Antibody Fv variants against molybdenum cofactor guanylyltransferase

The starting design was an antibody Fv modelled against molybdenum cofactor guanylyltransferase from Alphaproteobacteria. All structures and binding outcomes here were predicted by computer, and none was measured. Residues are numbered sequentially along each chain, not by an antibody convention.

Target sequence: MIGCVLLAGGKSSRMNSVDKTLLEIYGHSLLSIILNKLELDKNKIVLNTNREPEIFKQYKLNIIKDSLPNHQGPLAGILSGLEWFDKQNMNFEWIVSIPIDTPFFPKNLIRKLYDETIKKNKLIGVAKSNGRNHPVFSIWHISIKKPLIKALNSNIRKIDLFTKTYTPVEVEFKSSVDQFFNINTPEDLEIAKKMYKESHL

Starting design: VH: EVHLVESGGGLVQPGRSLRLSCAASGFTFSSYYMHWVRQAPGKGLEWVSDISQDGRYTGYADSVKGRFTVSRDNAKNSLYLQMNSLRGEDTAIYYCAKELFEGQPPPYDGLGVWGQGTTVTVSS VL: DIQMTQSPILLSASVGDRVTITCRASQSVFPFLNWYQQRTNGSPRLLIYAASTLHSGVPSRFSGSGSGTDFTLTINSLQPDDEADYYCQQEHGSSPSTFGAGTRLEIK

The two are predicted to dock like this:
């Protein structure tokens, strides 16, 4: 079974004191756009955030914090997802990581990451488009939990530094549109609004 | 030289408690996962427990879960196993073991250093 | 829990022989599979980790192979000091670790 962890916890990613998880595009929050695209049961999704859970009450998601709170970056959030799904009585074997600041990712992201990673018999797969890896868009086998704990406790912080020893599958997504456009600035938000308006999303 | 020395074994009645210690030397103790492994008389090895470098993550075999607690004191280079509600089937030699690698890649590991063991006998 | 099944339980062989010991997991554990040697009255000694990686100081006559659920320890050209019990161990990161029941190797 495949679980999904949504990563909302980038400290430096705030825009003019506004939490990126609260940004809206034509009345739709980034999180609501993502959840609608995923079309997954809520028991297969967790939101990793260091914000108060009450802010996200309307989404009725399981909400988790980093288990290593003095560690920053996507590896800590991915670990929290691996830990949470491993405790569930639903036999989750794979966890997909998705950052919330990139709402236009391909609808087939999870399926393609899974299929290509299984085909190549690897424990980690990462998204790639237009010659560039998007390592926060990645799939992780549950057996990676303990190695990741060990790495984080040894101050490994960069996702590429950790994943390279697993020779991850680079899963290619081809599109004329930048489906991995992330929103970091007010200027990015304006670009995202144009993308949303012009797309068939 | 890397050394692990277990202590605290002995004869104890069923239902009682016992605390094992493992004194570590010759390496940076706080950088490694540590394990307890036991071996009943005439039987094979049975994994009992592990603990992460900072003590936040622990694992237990089903046979001991809820009764045994692993802990560590990195300032004293010591690993502990608190064994409550002891049973006859807990009678064994208990080994302390160290993983080969810190948390740097490669992430694959084995139990590279073992102590000589301490014997626990649970009998009426 | 992941069950580890070793065979044979008892193996008798002569100095110079080649022997194999097998280990089967109840689910895939590759590459998280280790092999240990334990001589009479001794503590266990790591031989192989990550299914096939020879631990430092272990003679090259020992080798490990396998993938998925099926793993093999091979000892080429047995020596008298190889008389021991041998154990496989899985360390699949999402489950408690488990050992096989062991294989007793006797030298004739």
């Amino acid at each position: 079974m495949i679980g999904c962890v949504l990563l909302a916890g980038g400290k430096s990613s705030r825009m003019n004191s506004v939490d990126k998880t609260l940004l809206e595009i034509y009345g739709h929050s980034l999180l609501s756009i993502i959840l609608n695209k995923l079309e997954l049961d809520k028991n297969k999704i967790v939101l990793n955030t260091n914000r108060e859970p009450e802010i996200f009450k309307q989404y009725k998601l399981n909400i988790i914090k980093d288990s290593l709170p003095n560690h920053q970056g996507p590896l800590a959030g991915i670990l929290s997802g691996l830990e949470w799904f491993d405790k569930q009585n639903m036999n989750f074997e794979w966890i997909v990581s998705i950052p919330i600041d990139t709402p236009f990712f391909p609808k087939n992201l999870i399926r393609k990451l899974y299929d290509e990673t299984i085909k190549k018999n690897k424990l980690i797969g990462v998204a790639k488009s237009n010659g560039r890896n998007h390592p926060v868009f990645s799939i992780w086998h549950i057996s990676i939990k303990k190695p990741l704990i060990k790495a984080l406790n040894s101050n490994i912080r960069k996702i590429d530094l950790f994943t390279k020893t697993y020779t991850p599958v680079e899963v290619e997504f081809k599109s004329s549109v930048d489906q991995f456009f992330n929103i970091n600035t007010p200027e990015d938000l304006e670009i995202a609004k144009k993308m949303y308006k012009e797309s068939h999303l | 030289e890397v050394h692990l020395v277990e202590s605290g074994g002995g004869l104890v009645q069923p239902g009682r408690s016992l605390r094992l210690s493992c004194a570590a030397s010759g390496f940076t103790f706080s950088s490694y996962y540590m394990h307890w492994v036991r071996q009943a008389p005439g039987k094979g090895l049975e994994w009992v427990s592990d603990i992460s470098q900072d003590g936040r993550y622990t694992g237990y075999a089903d046979s001991v879960k809820g009764r045994f607690t692993v802990s560590r004191d990195n300032a004293k280079n010591s690993l502990y196993l608190q064994m409550n509600s002891l049973r006859g089937e807990d009678t064994a030699i208990y080994y302390c073991a160290k993983e080969l690698f810190e948390g740097q890649p490669p992430p694959y590991d084995g139990l590279g250093v073992w102590g000589q063991g301490t014997t626990v006998t649970v009998s009426s | 829990d992941i069950q580890m099944t070793q065979s044979p339980i008892l193996l008798s062989a002569s100095v110079g022989d080649r022997v194999t010991i097998t280990c089967r997991a109840s689910q895939s554990v590759f590459p998280f599979l280790n092999w240990y040697q334990q001589r009479t009255n001794g503590s266990p000694r790591l031989l192989i980790y990550a299914a096939s990686t020879l631990h430092s100081g272990v003679p090259s006559r020992f080798s490990g192979s396998g993938s998925g659920t099926d793993f093999t320890l091979t000892i080429n050209s047995l020596q008298p000091d190889d008389e021991a019990d041998y154990y496989c161990q899985q360390e699949h990161g999402s489950s408690p670790s488990t050992f096989g029941a062991g294989t007793r190797l006797e030298i004739k």

The Fv sat across a helical stretch of the target bearing Lys146, Ile149 and Lys150. Heavy-chain Tyr33 lay against these residues, while heavy-chain Asp50, Glu99 and Asp109 formed salt bridges with the lysines. On one side, heavy-chain Tyr57 hydrogen-bonded to target Ser67 and Glu83. Elsewhere, the prolines of CDR-H3 reached target Ile156, Thr165 and Tyr166, and the light chain covered target Leu123, Ile142 and Ser143.

1. Light-chain P31K, in CDR-L1, improved predicted binding. Pro31 had only grazed target Leu123, and the lysine made no consistent contact. Neighbouring light-chain Phe30, however, now rested against target Leu123 and His141, while heavy-chain Gln104 lost a hydrogen bond to the backbone of target Ser154. Removing the proline may have freed the loop to seat Phe30. This variant became the working design.

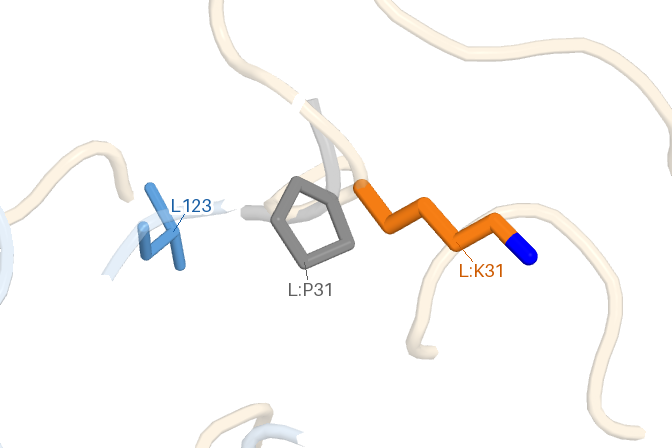
Light-chain P31K near target Leu123, with the old side chain in gray, the new one in orange and target residues in blue. Only one of the repeated predictions is pictured each time, with dashes for its possible hydrogen bonds; a bond that most other predictions lack is treated as absent in the text.

2. Heavy-chain D54L and Y57F, together with light-chain F30L, greatly reduced predicted binding. No reliable bound arrangement emerged, so the new contacts were unknown. In CDR-H2, Asp54 had brushed target Asn153, and Tyr57 had hydrogen-bonded to target Glu83 while lying against Ile149. Phenylalanine lacks the hydroxyl for that bond, and leucine offers less surface than Phe30 had presented to Leu123 and His141. Either loss could have mattered, and none of the changes was kept.

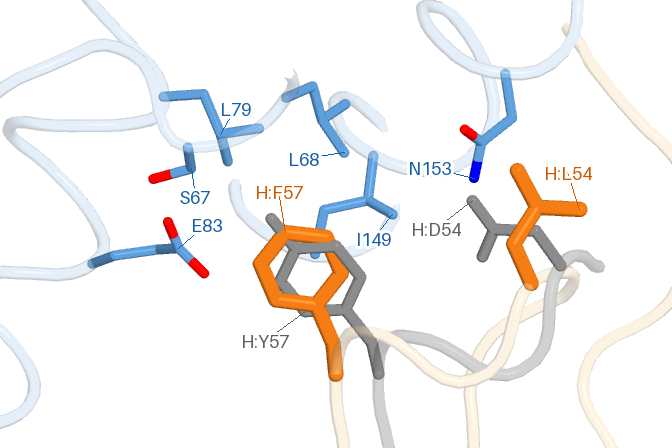
Heavy-chain Y57F and D54L with target Leu68, Glu83, Ile149 and Asn153.

3. With heavy-chain D50E, S52L and Y57F, all in CDR-H2, predicted binding fell sharply. The complex could not be modelled with confidence. Glutamate kept the charge with which Asp50 had paired with target Lys146 but lengthened its reach, leucine added bulk where Ser52 had just met target Ile149, and position 57 again lost its hydroxyl. Their effects could not be separated, and the working design stayed as it was.

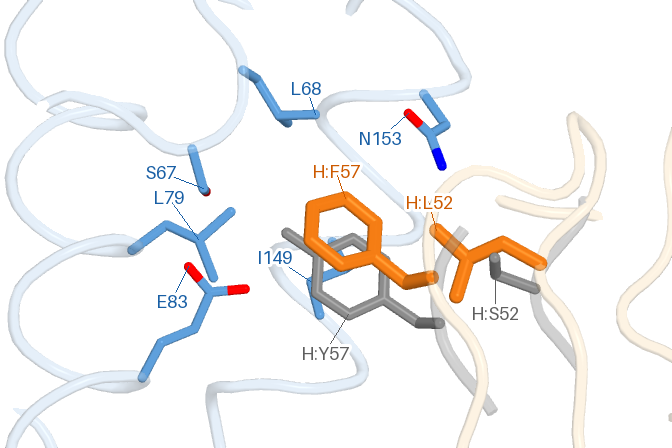
Heavy-chain Y57F and S52L with target Glu83, Ile149 and Asn153.

4. Heavy-chain Y33R, in CDR-H1, reduced predicted binding and was dropped. Tyr33 had lain along target Lys146 and Lys150. Arginine still touched Lys150 but brought a positive charge close to Lys146. The salt bridge from heavy-chain Glu99 to Lys146 disappeared, as did a hydrogen bond from heavy-chain Arg56 to the backbone of target Ser67. Repulsion probably disturbed a site better served by an uncharged ring.

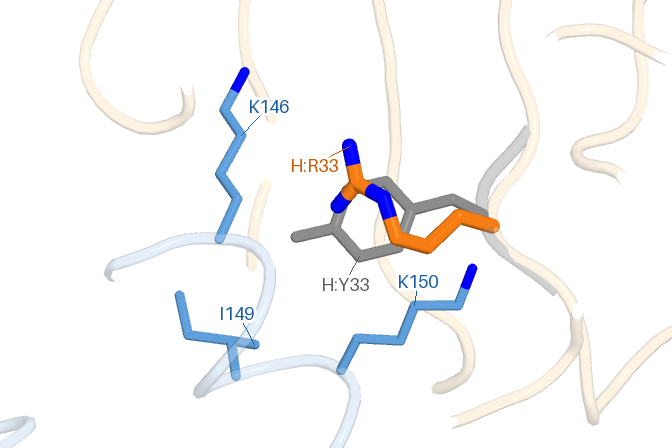
Heavy-chain Y33R with target Lys146, Ile149 and Lys150.

5. The CDR-H3 combination of heavy-chain E99D, E102K and Y108H lowered predicted binding. Glu99 had bridged both target lysines, whereas the shorter aspartate reached only Lys150. Glu102 had been at the edge of Lys150, and its lysine replacement found no stable partner. Position 108 traded a faint contact with target Leu123 for one with Tyr166. Heavy-chain Pro105 gained contact with target Ile156, and light-chain His92 lost its contact with target His141. Weaker charge pairing was a plausible, though not isolated, cause. The variant was set aside.

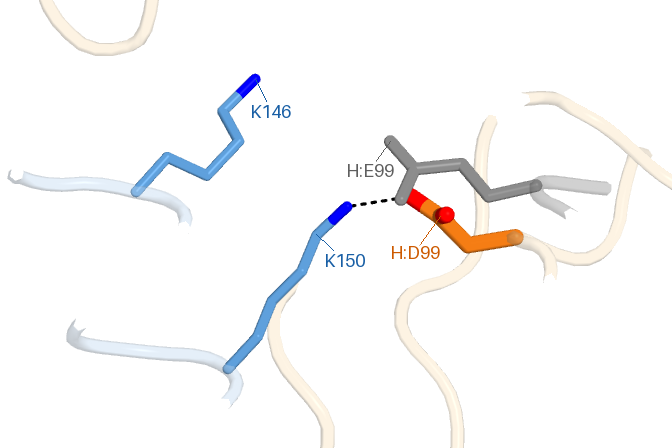
Heavy-chain E99D with target Lys146 and Lys150.

6. Light-chain H92N, in CDR-L3, raised predicted binding. His92 had touched target His141 and Ser143, and the asparagine retained only Ser143. Meanwhile light-chain Phe32 gained contact with target Pro147. The smaller side chain may have let the light chain settle more closely against the helix. The change was carried forward.

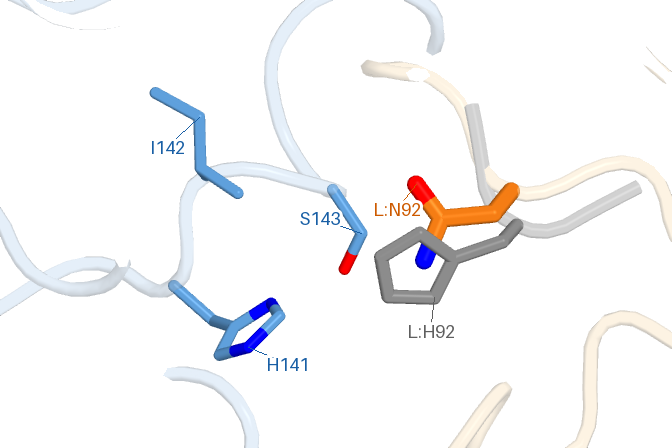
Light-chain H92N with target His141, Ile142 and Ser143.

7. Heavy-chain S52K, Y57E and P107L caused a large drop in predicted binding. The variant had no dependable placement on the target. Glutamate would have put a negative charge beside target Glu83 and removed the ring lying on Ile149. Lysine was much longer than Ser52, which skimmed target Ile149 and Asn153, and leucine replaced a CDR-H3 proline resting on target Tyr166. Any of these could have contributed, and all were discarded.

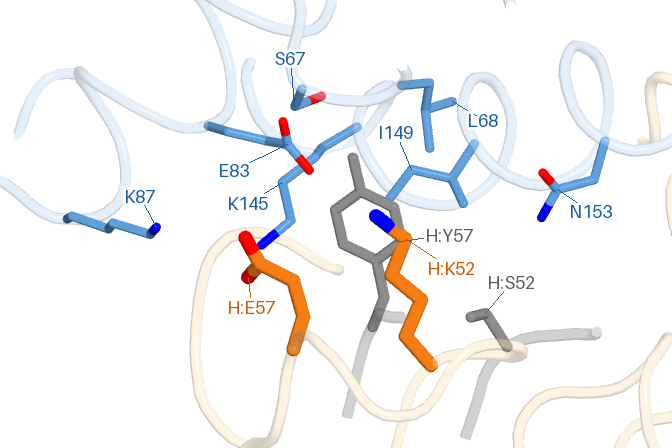
Heavy-chain Y57E and S52K with target Glu83, Lys145, Ile149 and Asn153.

8. Heavy-chain D54F, Y57W and L111M improved predicted binding. Trp57 kept the hydrogen bond to target Glu83 and the contact with Ile149, and extended to Leu68 and Leu79. Like tyrosine, and unlike phenylalanine or glutamate, tryptophan combines a ring with a hydrogen-bond donor, which may be what this site preferred. Phe54 lay against target Asn153, which Asp54 had only brushed. Position 111 in CDR-H3 made no regular contact before or after. The backbone of heavy-chain Gly103 gained a hydrogen bond to target Ser154, while heavy-chain Arg56 left target Leu68. The three changes entered the working design together, with their individual contributions unresolved.

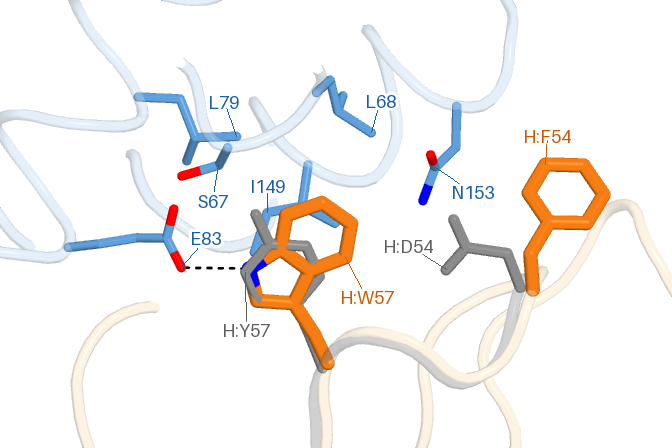
Heavy-chain Y57W and D54F with target Leu68, Leu79, Glu83, Ile149 and Asn153.

9. Combining heavy-chain Y33F and D109T with light-chain F30P reduced predicted binding substantially. Phe33 held target Ile149 and Lys150 but not Lys146. In CDR-H3, Thr109 offered Lys150 a hydrogen bond in place of a salt bridge. Phe30 had covered target Trp94, Leu123 and His141, whereas proline reached only Leu123. Light-chain Glu91 also lost its salt bridge to target Lys146. Both charge pairing and nonpolar contact had thinned, which probably accounted for the decline. The variant was not kept.

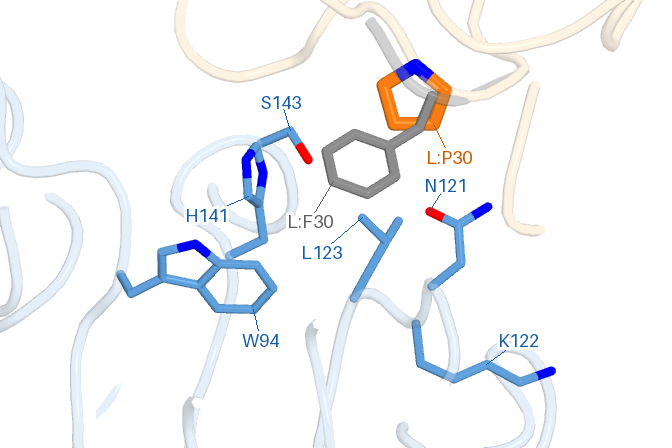
Light-chain F30P with target Trp94, Leu123 and His141.

10. Heavy-chain P105N with light-chain F30Y and F32D left predicted binding much reduced. The modelled position was too uncertain to show contacts. In CDR-L1, Phe32 had spanned target Leu123, Ser143 and Pro147, a largely nonpolar patch unlikely to suit aspartate. Position 30 acquired a hydroxyl, and CDR-H3 lost a proline that had touched target Thr165. No single cause could be assigned, and the working design was retained.

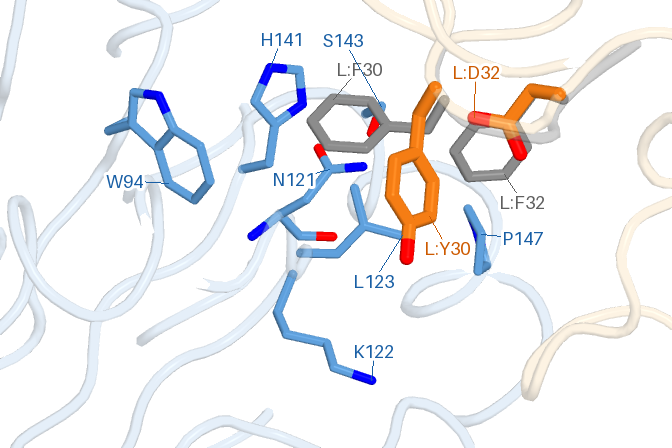
Light-chain F30Y and F32D, laid onto the earlier design's pose, with target Trp94, Leu123, His141, Ser143 and Pro147.

11. After heavy-chain R56Q and Y108W and light-chain N92Y, predicted binding was far lower. Position 56 in CDR-H2 exchanged its hydrogen bond to the backbone of target Ser67 for one to Asn153, and heavy-chain Trp57 picked up Ser67. Trp108 lost the contact that Tyr108 had made with target Leu123. Tyr92 kept target Ser143 and added a hydrogen bond to His141. These contacts did not explain so large a fall, although a bulky residue at 92 ran counter to the earlier gain with asparagine. None of the changes was adopted.

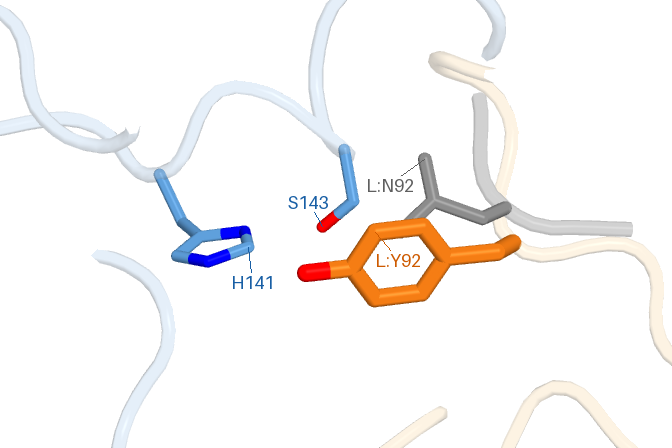
Light-chain N92Y with target His141 and Ser143.

12. Heavy-chain Y33F alone left predicted binding essentially unchanged. Phenylalanine lay against target Lys146, Ile149 and Lys150 just as tyrosine had, so the hydroxyl appeared dispensable. This suggested that the loss in variant 9 involved its other changes. The working design kept Tyr33.

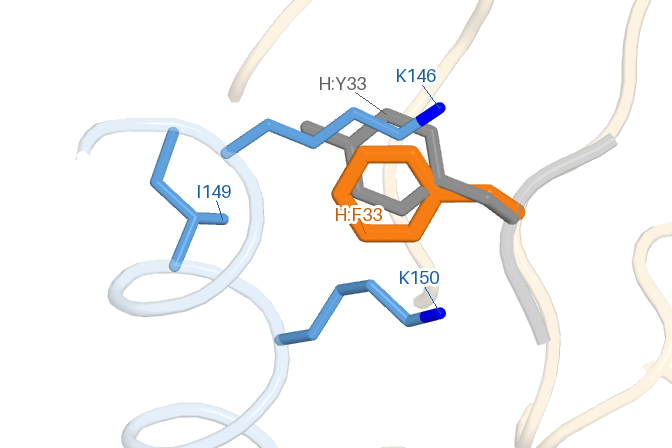
Heavy-chain Y33F with target Lys146, Ile149 and Lys150.

13. Heavy-chain S52N reduced predicted binding severely and was rejected. Ser52 had made only light contact with target Ile149 and Asn153, yet with asparagine there the Fv could not be placed reliably. The position probably had little spare room. That reading also fitted the variants carrying leucine or lysine here.

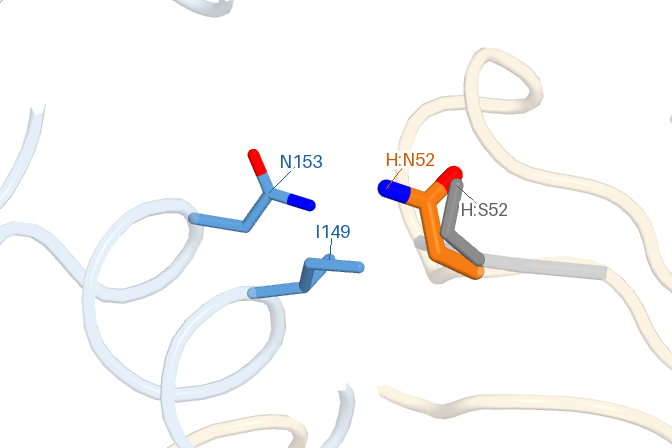
Heavy-chain S52N, laid onto the earlier design's pose, with target Ile149 and Asn153.

14. Heavy-chain D109W brought a steep reduction in predicted binding. Tryptophan lay against target Pro147 and Lys150, but the salt bridge to Lys150 was gone. The added surface apparently could not replace the negative charge, which the threonine in variant 9 had also lacked. Asp109 was retained.

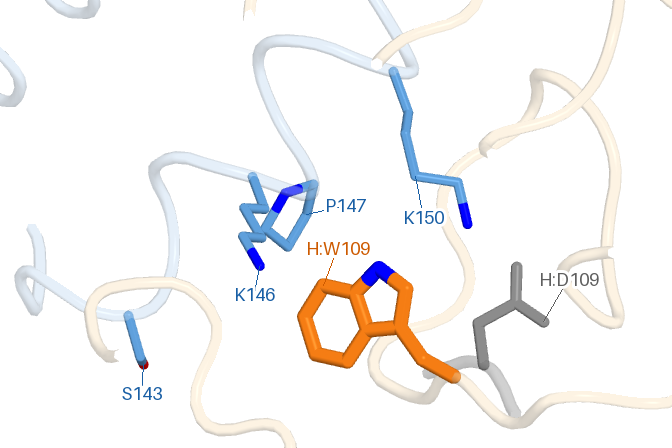
Heavy-chain D109W with target Ser143, Lys146, Pro147 and Lys150.

15. With heavy-chain Y33F and P107R and light-chain E91D, predicted binding improved. Phe33 preserved the tyrosine's contacts, and Asp91 in CDR-L3 preserved the salt bridge to target Lys146. Pro107 had rested on target Tyr166 and hydrogen-bonded to it through the backbone, whereas arginine merely skirted Thr165 and Tyr166. Heavy-chain Pro106 gained contact with target Ile156, and heavy-chain Gln53 gained contact with target Lys150 and a hydrogen bond to Ser154. Since Y33F alone had been neutral, the other changes may have helped by shifting the loops. All three were carried forward.

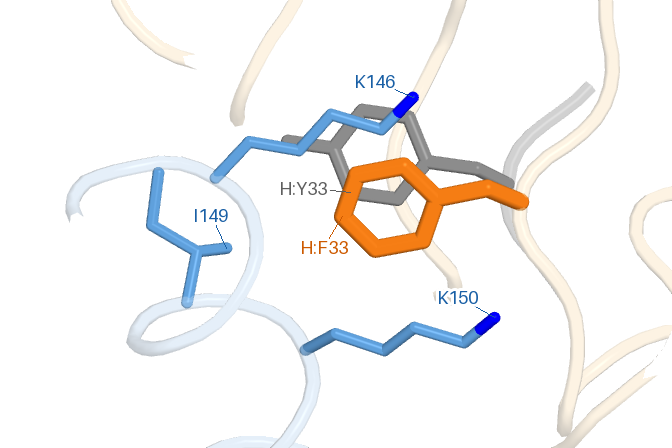
Heavy-chain Y33F with target Lys146, Ile149 and Lys150.

16. Heavy-chain F33G reduced predicted binding drastically and was not kept. No trustworthy complex was obtained. Glycine removed the ring that had covered target Ile149 and the stems of Lys146 and Lys150, probably leaving a gap at the centre of the interface and a looser loop.

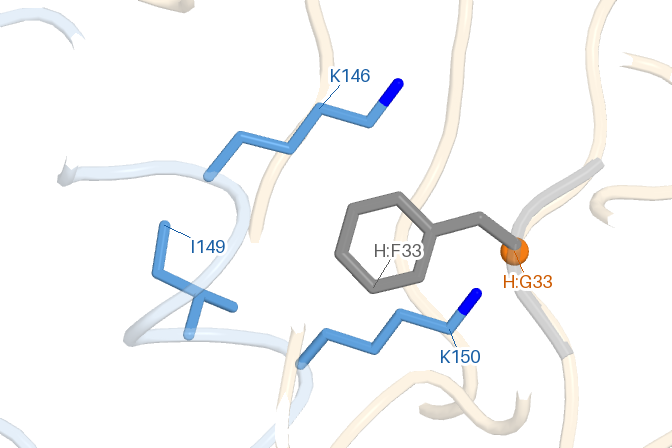
Heavy-chain F33G, laid onto the earlier design's pose, with target Lys146, Ile149 and Lys150.

Variant 15 was the best design overall, with a confidently modelled interface and far better predicted binding than the start. It carried heavy-chain Y33F, D54F, Y57W, P107R and L111M, and light-chain P31K, E91D and H92N.

Final design: VH: EVHLVESGGGLVQPGRSLRLSCAASGFTFSSYFMHWVRQAPGKGLEWVSDISQFGRWTGYADSVKGRFTVSRDNAKNSLYLQMNSLRGEDTAIYYCAKELFEGQPPRYDGMGVWGQGTTVTVSS VL: DIQMTQSPILLSASVGDRVTITCRASQSVFKFLNWYQQRTNGSPRLLIYAASTLHSGVPSRFSGSGSGTDFTLTINSLQPDDEADYYCQQDNGSSPSTFGAGTRLEIK

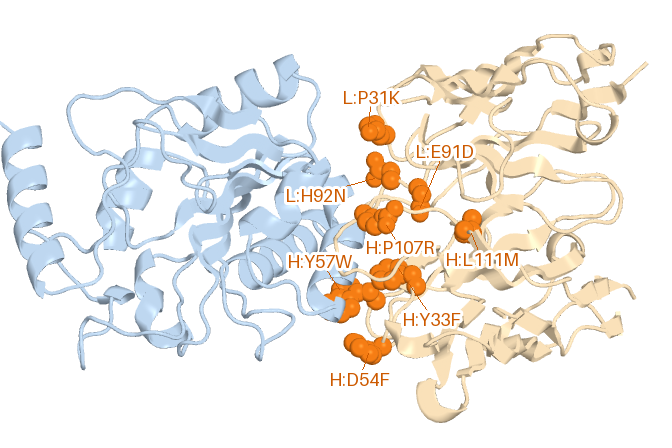
The whole final complex, with the target in pale blue, the binder in pale orange and side chains that differ from the start as orange spheres.

Against this target, the predictions favored an uncharged aromatic ring at heavy-chain 33, lying over target Lys146, Ile149 and Lys150. Around it they favored acidic partners for the lysines: heavy-chain Asp50, Glu99 and Asp109, and light-chain Asp91 or Glu91. Heavy-chain 52 did best as a small serine, and light-chain 92 as a compact asparagine beside target Ser143. Less certainly, because they were changed only in combination, heavy-chain 57 appeared to want a ring able to donate a hydrogen bond to target Glu83, and light-chain 30 and 32 to want phenylalanines around target Leu123. The predictions argued against positive charge or glycine at heavy-chain 33, extra bulk at heavy-chain 52, and giving up a salt bridge to either target lysine.